# Exploring a minibinder's interface with a CHAD domain-containing protein

The target was a CHAD domain-containing protein from a Betaproteobacteria bacterium, and the sequence used may represent just one domain. Its binding site lay almost entirely on helices, where nonpolar side chains were interspersed with polar and charged ones.

Target sequence: MTPRERADRAKLILDDPVFAHAFADIREQLVAKLEMCPVGDVEAQHDLTLTLQLLKQLRTQLARYCEEIVLDNAKARQESWLRRAKQSLTT

The starting design was an 87-residue minibinder with three helices.

Starting sequence: SNVKMEIILVLIDAFEVLAETLKKSKKAGGMSKAHEKLADNFIDALDEAVEAVDEAEGDEESEKKIERLYKKALAAFMKIALFLINN

Structure prediction before any mutation:
């Protein structure tokens, strides 16, 4: 799979309202469990915070794939400008 | 046009990053035994899915195997969150 294809599919996932709703719902339920977690239950607090970090990491990683297409487009645009500038200097 | 398979492959790639975080967290300690078992189940299911991707020959049978193993890995990941929500 090319980086452009990966970026396009990552965008489809992030923009899918079913994915967004499920992600938010699971996150809200984990936060609610953490809010009710006894202060002395260190293992439960660790498990809950780690799982919240995994959910955030999933969304962050998909966003990073989308950024690859943005950077590629910026590089292509910069190369096009440099090519046009070089042609202008040779005429 | 195999958009569904491409989406599955993107999610498998993202899951590999999560598996690395879980492996590091296991080494650091602090996970409950139940949470560690669920993390191991996800890592193992994901390894099977990754192996199926690496062995794939682009045929329908390979794609069905990848989809099946992806669904197992996804279910194992969801069990991590759902176990904490329900217990």
């Amino acid at each position: 799979m090319t980086p452009r294809e990966r970026a396009d599919r990552a965008k489809l996932i992030l923009d899918d309202p079913v994915f967004a709703h499920a992600f938010a719902d699971i996150r809200e339920q984990l936060v609610a469990k953490l809010e009710m977690c006894p202060v002395g239950d260190v293992e439960a607090q660790h498990d809950l915070t780690l799982t919240l970090q995994l959910l955030k990491q999933l969304r962050t990683q998909l966003a990073r794939y989308c950024e690859e297409i943005v950077l590629d487009n910026a590089k292509a645009r910069q190369e096009s400008w440099l090519r046009r500038a070089k042609q202008s200097l040779t005429t | 046009s195999n958009v569904k398979m491409e989406i599955i492959l993107v999610l498998i790639d993202a899951f590999e990053v999560l598996a690395e975080t879980l492996k590091k967290s296991k080494k650091a300690g602090g996970m409950s035994k139940a949470h560690e078992k669920l993390a191991d189940n996800f890592i193992d299911a994901l390894d099977e899915a990754v192996e199926a991707v690496d062995e794939a020959e682009g045929d329908e049978e390979s794609e069905k195997k990848i989809e099946r193993l992806y669904k197992k890995a996804l279910a194992a990941f969801m069990k991590i969150a759902l176990f904490l929500i329900n217990n």

The binder's first helix ran from the target's Met1 and Arg9, past Tyr65 and Leu58, to Leu50. The following loop and second helix met the area around target Asp47, while the third helix reached target Ile26 and Leu30.

All structures and binding outcomes here were computed, not measured. Each variant made one replacement in the current lead, initially the starting design, and was compared with it.

## 1. L22Y

L22Y, in the first helix, was predicted to weaken binding. Leu22 had rested against target Leu54, and tyrosine reached Leu50 as well. Elsewhere, however, binder Phe77 lost Leu54, Met31 lost target His46, and His35 lost its hydrogen bond to target Thr51. The larger ring may have displaced its neighbours.

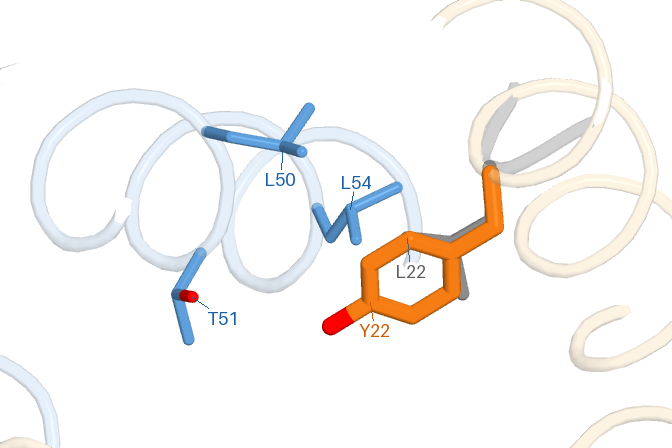
L22Y beside target Leu50, Thr51 and Leu54, with the old side chain gray, the new one orange and target residues blue. Throughout, dashed lines are the polar contacts of just the one model drawn; the discussion ignores those that don't recur across predictions.

## 2. E6N

The E6N variant was predicted to bind worse. Near the start of the first helix, Glu6 had touched target Met1 and formed a salt bridge with Arg9, despite lying close to the target's negative Glu5. Neutral asparagine still touched Met1 and Arg9 but removed both charge interactions. The attraction was probably worth more than the repulsion cost.

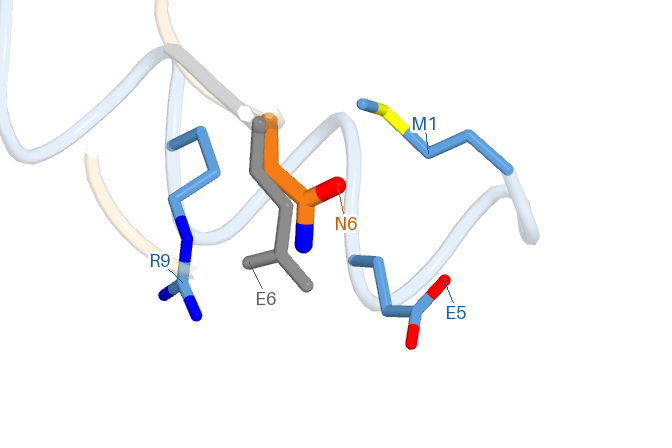
E6N with target Met1, Glu5 and Arg9.

## 3. A14L

With A14L, the first helix gained a larger side chain and the binder was predicted to bind worse. Ala14 had only grazed target Leu58, Gln61, Leu62 and Tyr65, whereas leucine pressed against them all. Meanwhile, binder Val10 lost target Arg6 and Ala10, and binder Asp13 lost its salt bridge to Arg6. Leucine may have filled the space at the expense of the helix's fit.

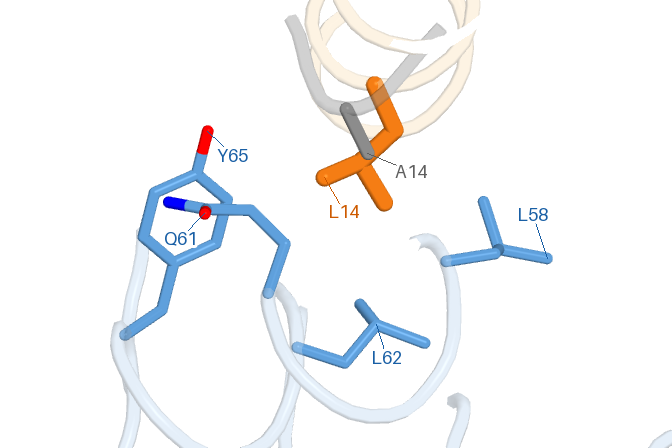
A14L among target Leu58, Gln61, Leu62 and Tyr65.

## 4. I85V

By the model, I85V made the design less likely to bind. At the end of the third helix, valine preserved isoleucine's contacts with target Gln29 and Leu30 and the backbone hydrogen bond to Lys33. Farther away, binder Ser25 gained a hydrogen bond to target His46, and Phe15 lost target Leu58. The contacts offered no clear explanation, although valine has less nonpolar surface to bury.

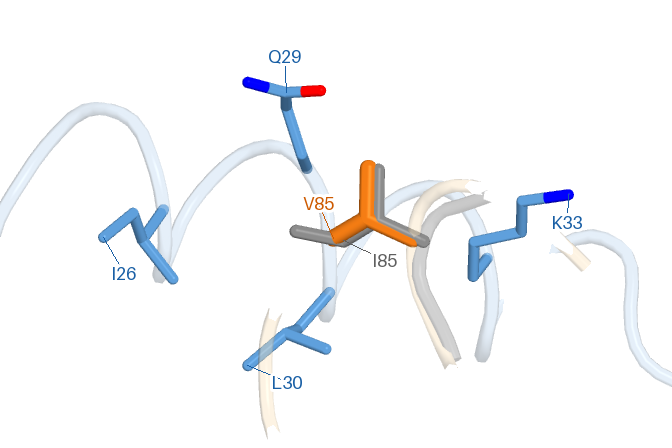
I85V near target Ile26, Gln29, Leu30 and Lys33.

## 5. L22P

L22P was predicted to weaken binding greatly. Leucine had lain against target Leu54, but the proline variant could not be placed on the target with confidence. Proline lacks the backbone hydrogen needed for helical hydrogen bonding, so it plausibly disrupted the first helix.

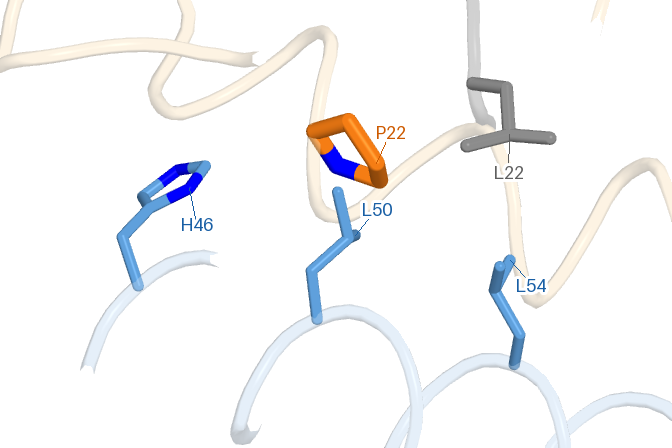
L22P overlaid on the earlier design's pose, with target His46, Leu50 and Leu54.

## 6. A14V

The A14V variant was predicted to bind better and became the current lead. Valine turned alanine's glancing approach into packing against target Leu58, Gln61, Leu62 and Tyr65, and binder Ile85 picked up target Ile26. Binder Phe15 lost Leu58, Val17 lost target Gln57, and Asp13 again lost its salt bridge, so that bridge alone could not explain leucine's result.

Unlike leucine, valine left binder Val10's contacts intact. Its compact shape apparently filled the space without crowding it.

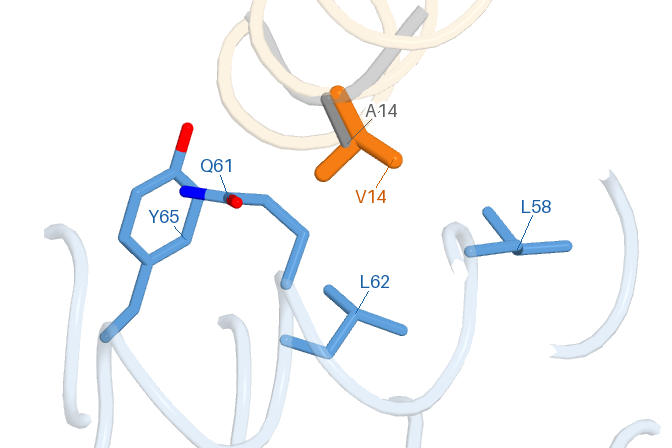
A14V among target Leu58, Gln61, Leu62 and Tyr65.

## 7. V14Y

Binding was predicted to be far weaker after V14Y. Where valine had nestled against target Leu58, Gln61, Leu62 and Tyr65, tyrosine yielded no reliable model of the complex. Its long, rigid side chain was probably too large for the space.

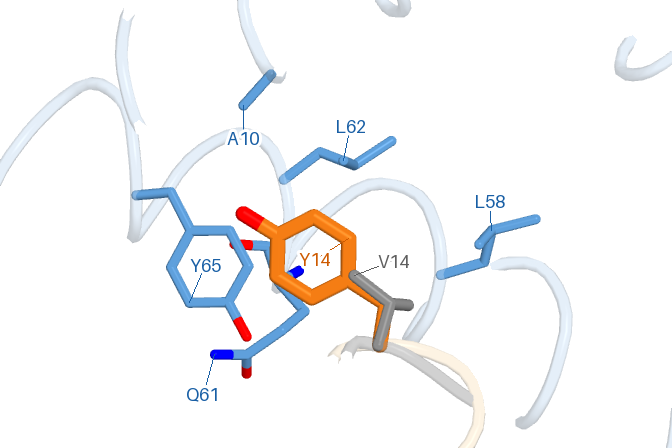
V14Y overlaid on the earlier design's pose, with target Ala10, Leu58, Gln61, Leu62 and Tyr65.

## 8. G30Y

G30Y, in the loop after the first helix, was predicted to weaken binding. Glycine had merely brushed target Glu43, His46 and Asp47. Tyrosine settled against His46, but binder Met31 lost that same partner, so the contact was only traded. The loop may also have needed a backbone shape that glycine adopts more easily.

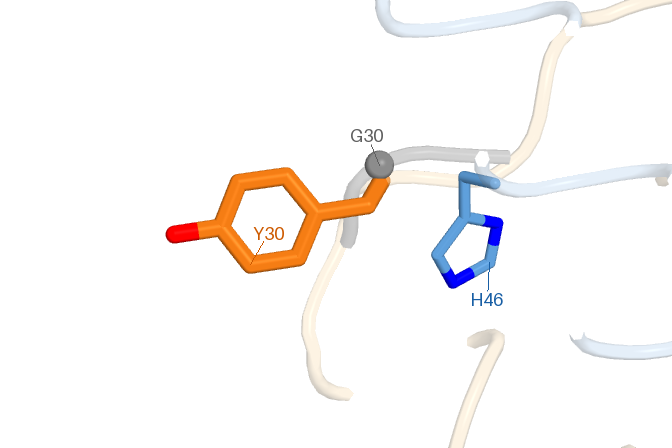
G30Y beside target His46, with the old binder overlaid on the new pose.

## 9. V14I

The V14I variant was predicted to bind about as well as the current lead, which kept its valine. Isoleucine met the same target residues, Leu58, Gln61, Leu62 and Tyr65, while binder Val17 lost Gln61. Isoleucine and leucine are equal in size, so their different outcomes suggested that shape mattered. Like valine, isoleucine branches right next to the backbone.

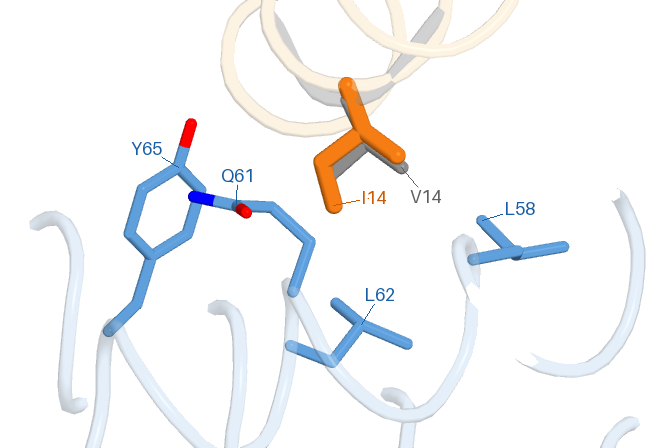
V14I among target Leu58, Gln61, Leu62 and Tyr65.

## 10. S32G

S32G left predicted binding essentially unchanged and was not kept. In the loop, Ser32 had touched target Glu43 and hydrogen-bonded to Asp47 through both side chain and backbone. Glycine retained only the backbone bond, and binder His35 lost target Leu50. The serine hydroxyl seemed to add little, perhaps because water could replace it as a partner for Asp47.

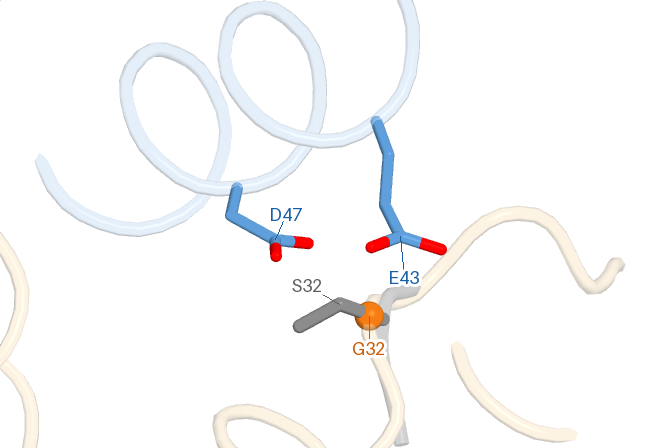
S32G near target Glu43 and Asp47.

## 11. L84Y

L84Y was predicted to strengthen binding and joined A14V in the current lead. In the third helix, Leu84 had contacted target Leu30, Asp47, Leu48 and Thr51. Tyrosine gave up Leu30 and Thr51, reached Ala44 and added a hydrogen bond to Asp47. A ring with a polar tip plausibly suited this mixed surface.

Nearby, binder Leu82 took over target Ile26 from Met78. The predicted gain came even though binder Ile85 lost its backbone bond to target Lys33 and His35 lost target Leu50.

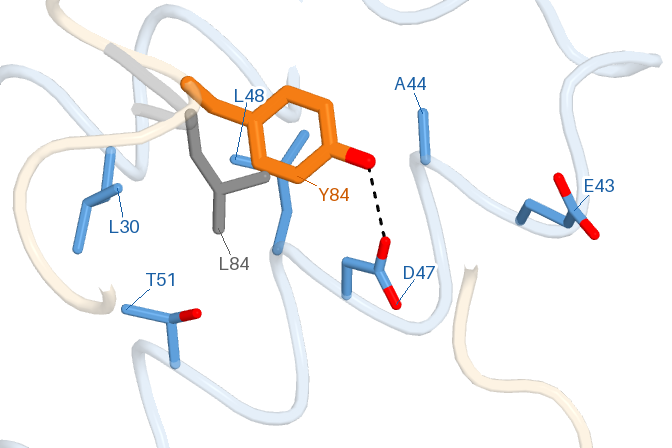
L84Y with target Leu30, Glu43, Ala44, Asp47, Leu48 and Thr51.

## 12. L18W

The L18W variant was predicted to bind much worse. Midway along the first helix, Leu18 had packed against target Leu54, Gln57 and Leu58. Tryptophan kept both leucines and hydrogen-bonded to the backbone of Leu54, but lost Gln57, while binder Val14 lost target Tyr65. The bulky ring may have pushed the helix out of position, at a cost that the new bond could not repay.

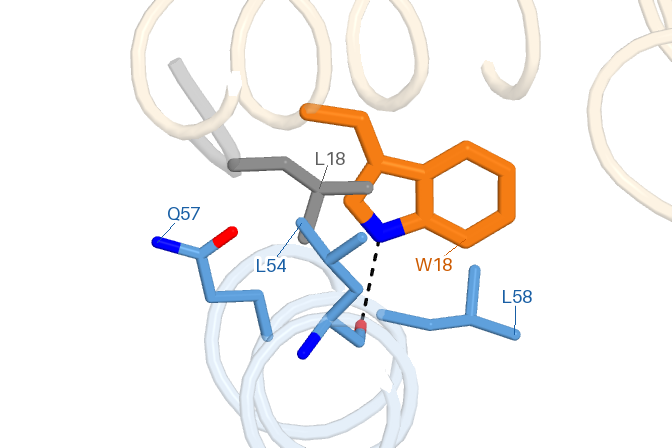
L18W against target Leu54, Gln57 and Leu58.

## 13. L9E

By the model, the L9E variant was about as likely to bind as the current lead, so it was not adopted. Leu9, in the first helix, had leaned on target Met1, which glutamate scarcely reached. That contact with the end of the target chain appeared dispensable.

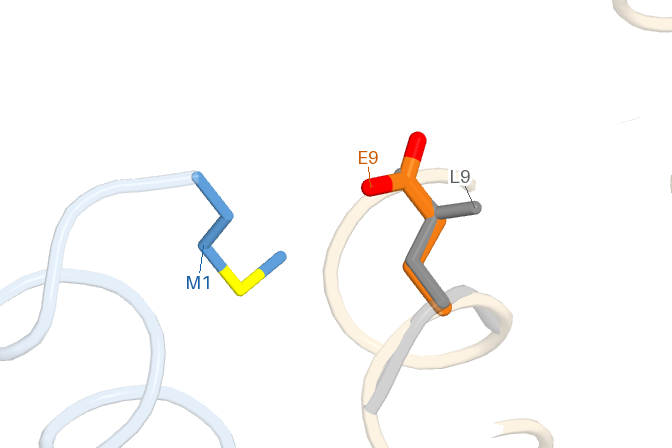
L9E beside target Met1.

## 14. E6W

E6W was predicted to weaken binding sharply. Tryptophan lay against target Met1, Glu5 and Arg9 but could not reproduce glutamate's salt bridge. Binder Val3 also lost Arg9, although Val10 gained it, and contacts with target Gln57 shifted farther along the helix. As with asparagine, the missing charge was a likely cause, and bulk may have added to the penalty.

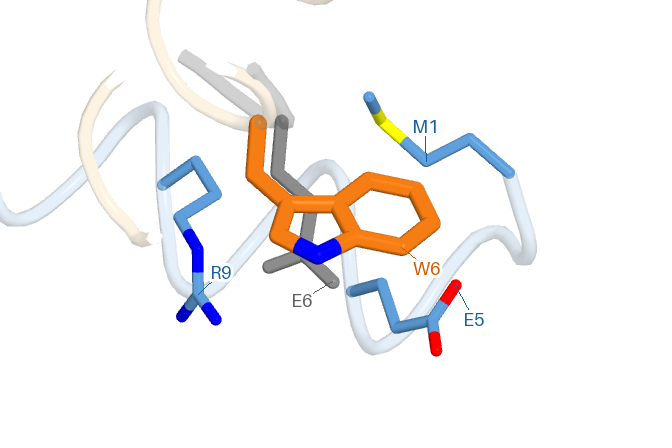
E6W with target Met1, Glu5 and Arg9.

## 15. H35Y

With H35Y, the design was predicted to bind better, and the replacement was carried forward alongside A14V and L84Y. By this stage His35, in the second helix, touched only target Asp47. Tyrosine kept that contact and restored packing on Leu50 and a hydrogen bond to Thr51, both of which histidine had made in the starting design.

Binder Ser25 also gained a hydrogen bond to target His46, while Met31 lost His46 and Leu50. The larger, less polar ring probably covered this patch more effectively.

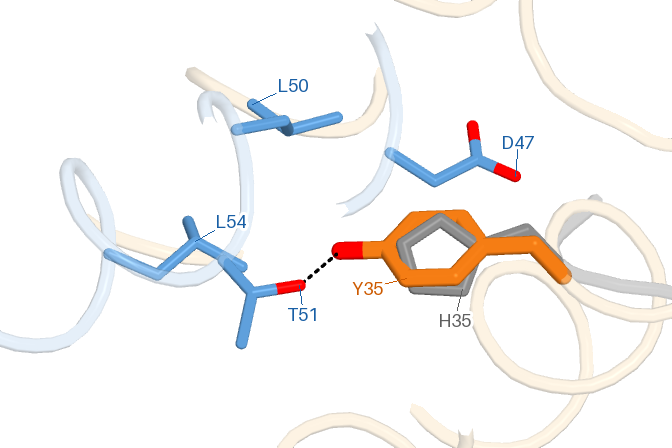
H35Y near target Asp47, Leu50, Thr51 and Leu54.

## 16. Y35F

Y35F made little difference to predicted binding, and the current lead retained tyrosine. Phenylalanine still rested on target Asp47 and Leu50 but had no hydroxyl to bond with Thr51. Binder Ser25 lost its bond to target His46, and Met31 regained Leu50. This suggested that tyrosine's advantage over histidine came mainly from its ring rather than from either hydrogen bond.

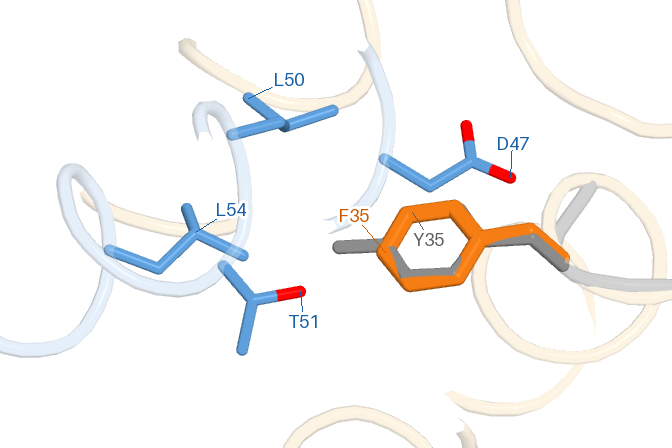
Y35F near target Asp47, Leu50, Thr51 and Leu54.

## 17. V10A

The V10A variant was predicted to bind far worse. In the first helix, Val10 had packed against target Met1, Arg6 and Tyr65, whereas alanine only skimmed Tyr65. Binder Asp13 made a new contact with Tyr65, but this apparently could not make up for the lost nonpolar packing.

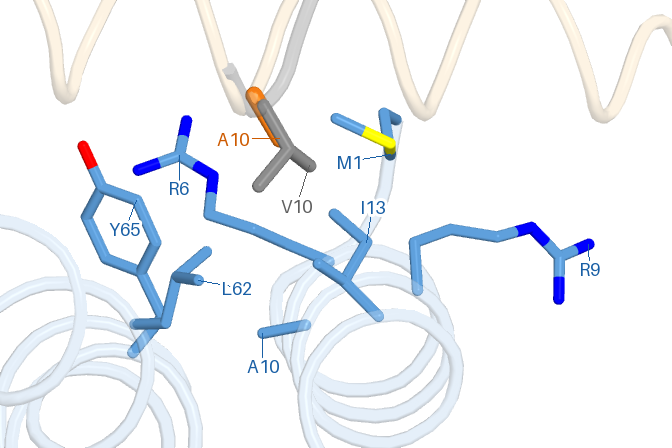
V10A with target Met1, Arg6, Arg9, Ala10, Ile13, Leu62 and Tyr65.

## The final design and the target's preferences

The best design carried A14V+H35Y+L84Y. It was predicted to bind far better than the starting design, and its interface was modelled with confidence.

Final sequence: SNVKMEIILVLIDVFEVLAETLKKSKKAGGMSKAYEKLADNFIDALDEAVEAVDEAEGDEESEKKIERLYKKALAAFMKIALFYINN

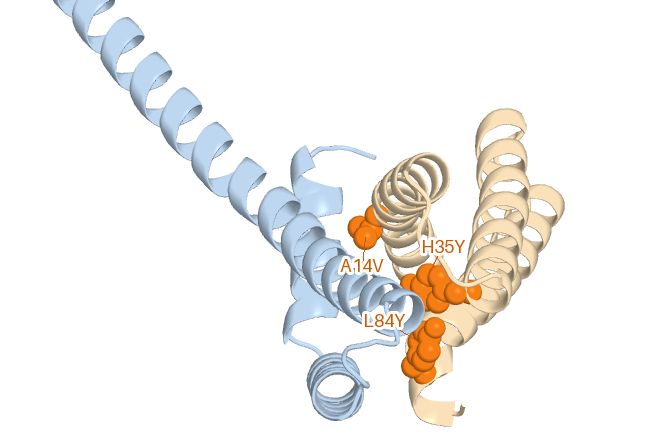
The whole final complex, with the target pale blue, the binder pale orange and the side chains that differ from the start as orange spheres.

Along the binder's first helix, the predictions favored closely fitting aliphatic side chains: valine at 10 against target Tyr65, valine or isoleucine at 14 against Leu58 and Leu62, and leucine at 18 and 22 against Leu54. They also favored glutamate at 6, opposite target Arg9.

Around target Asp47, the predictions favored aromatic rings, with tyrosine or phenylalanine at binder position 35 and tyrosine at 84. Isoleucine was preferred to valine at 85, beside target Leu30. The side chains of binder Leu9 and Ser32 seemed to matter little, while binder Phe77 sat on target Leu54 and Leu55 but was never varied.

The predictions disfavored large rings at binder positions 6, 14, 18 and 22, leucine at 14, proline at 22, tyrosine in place of Gly30, shrinking Val10 and removing Glu6's charge. Overall, they favored added bulk only where the target appeared to have room for it.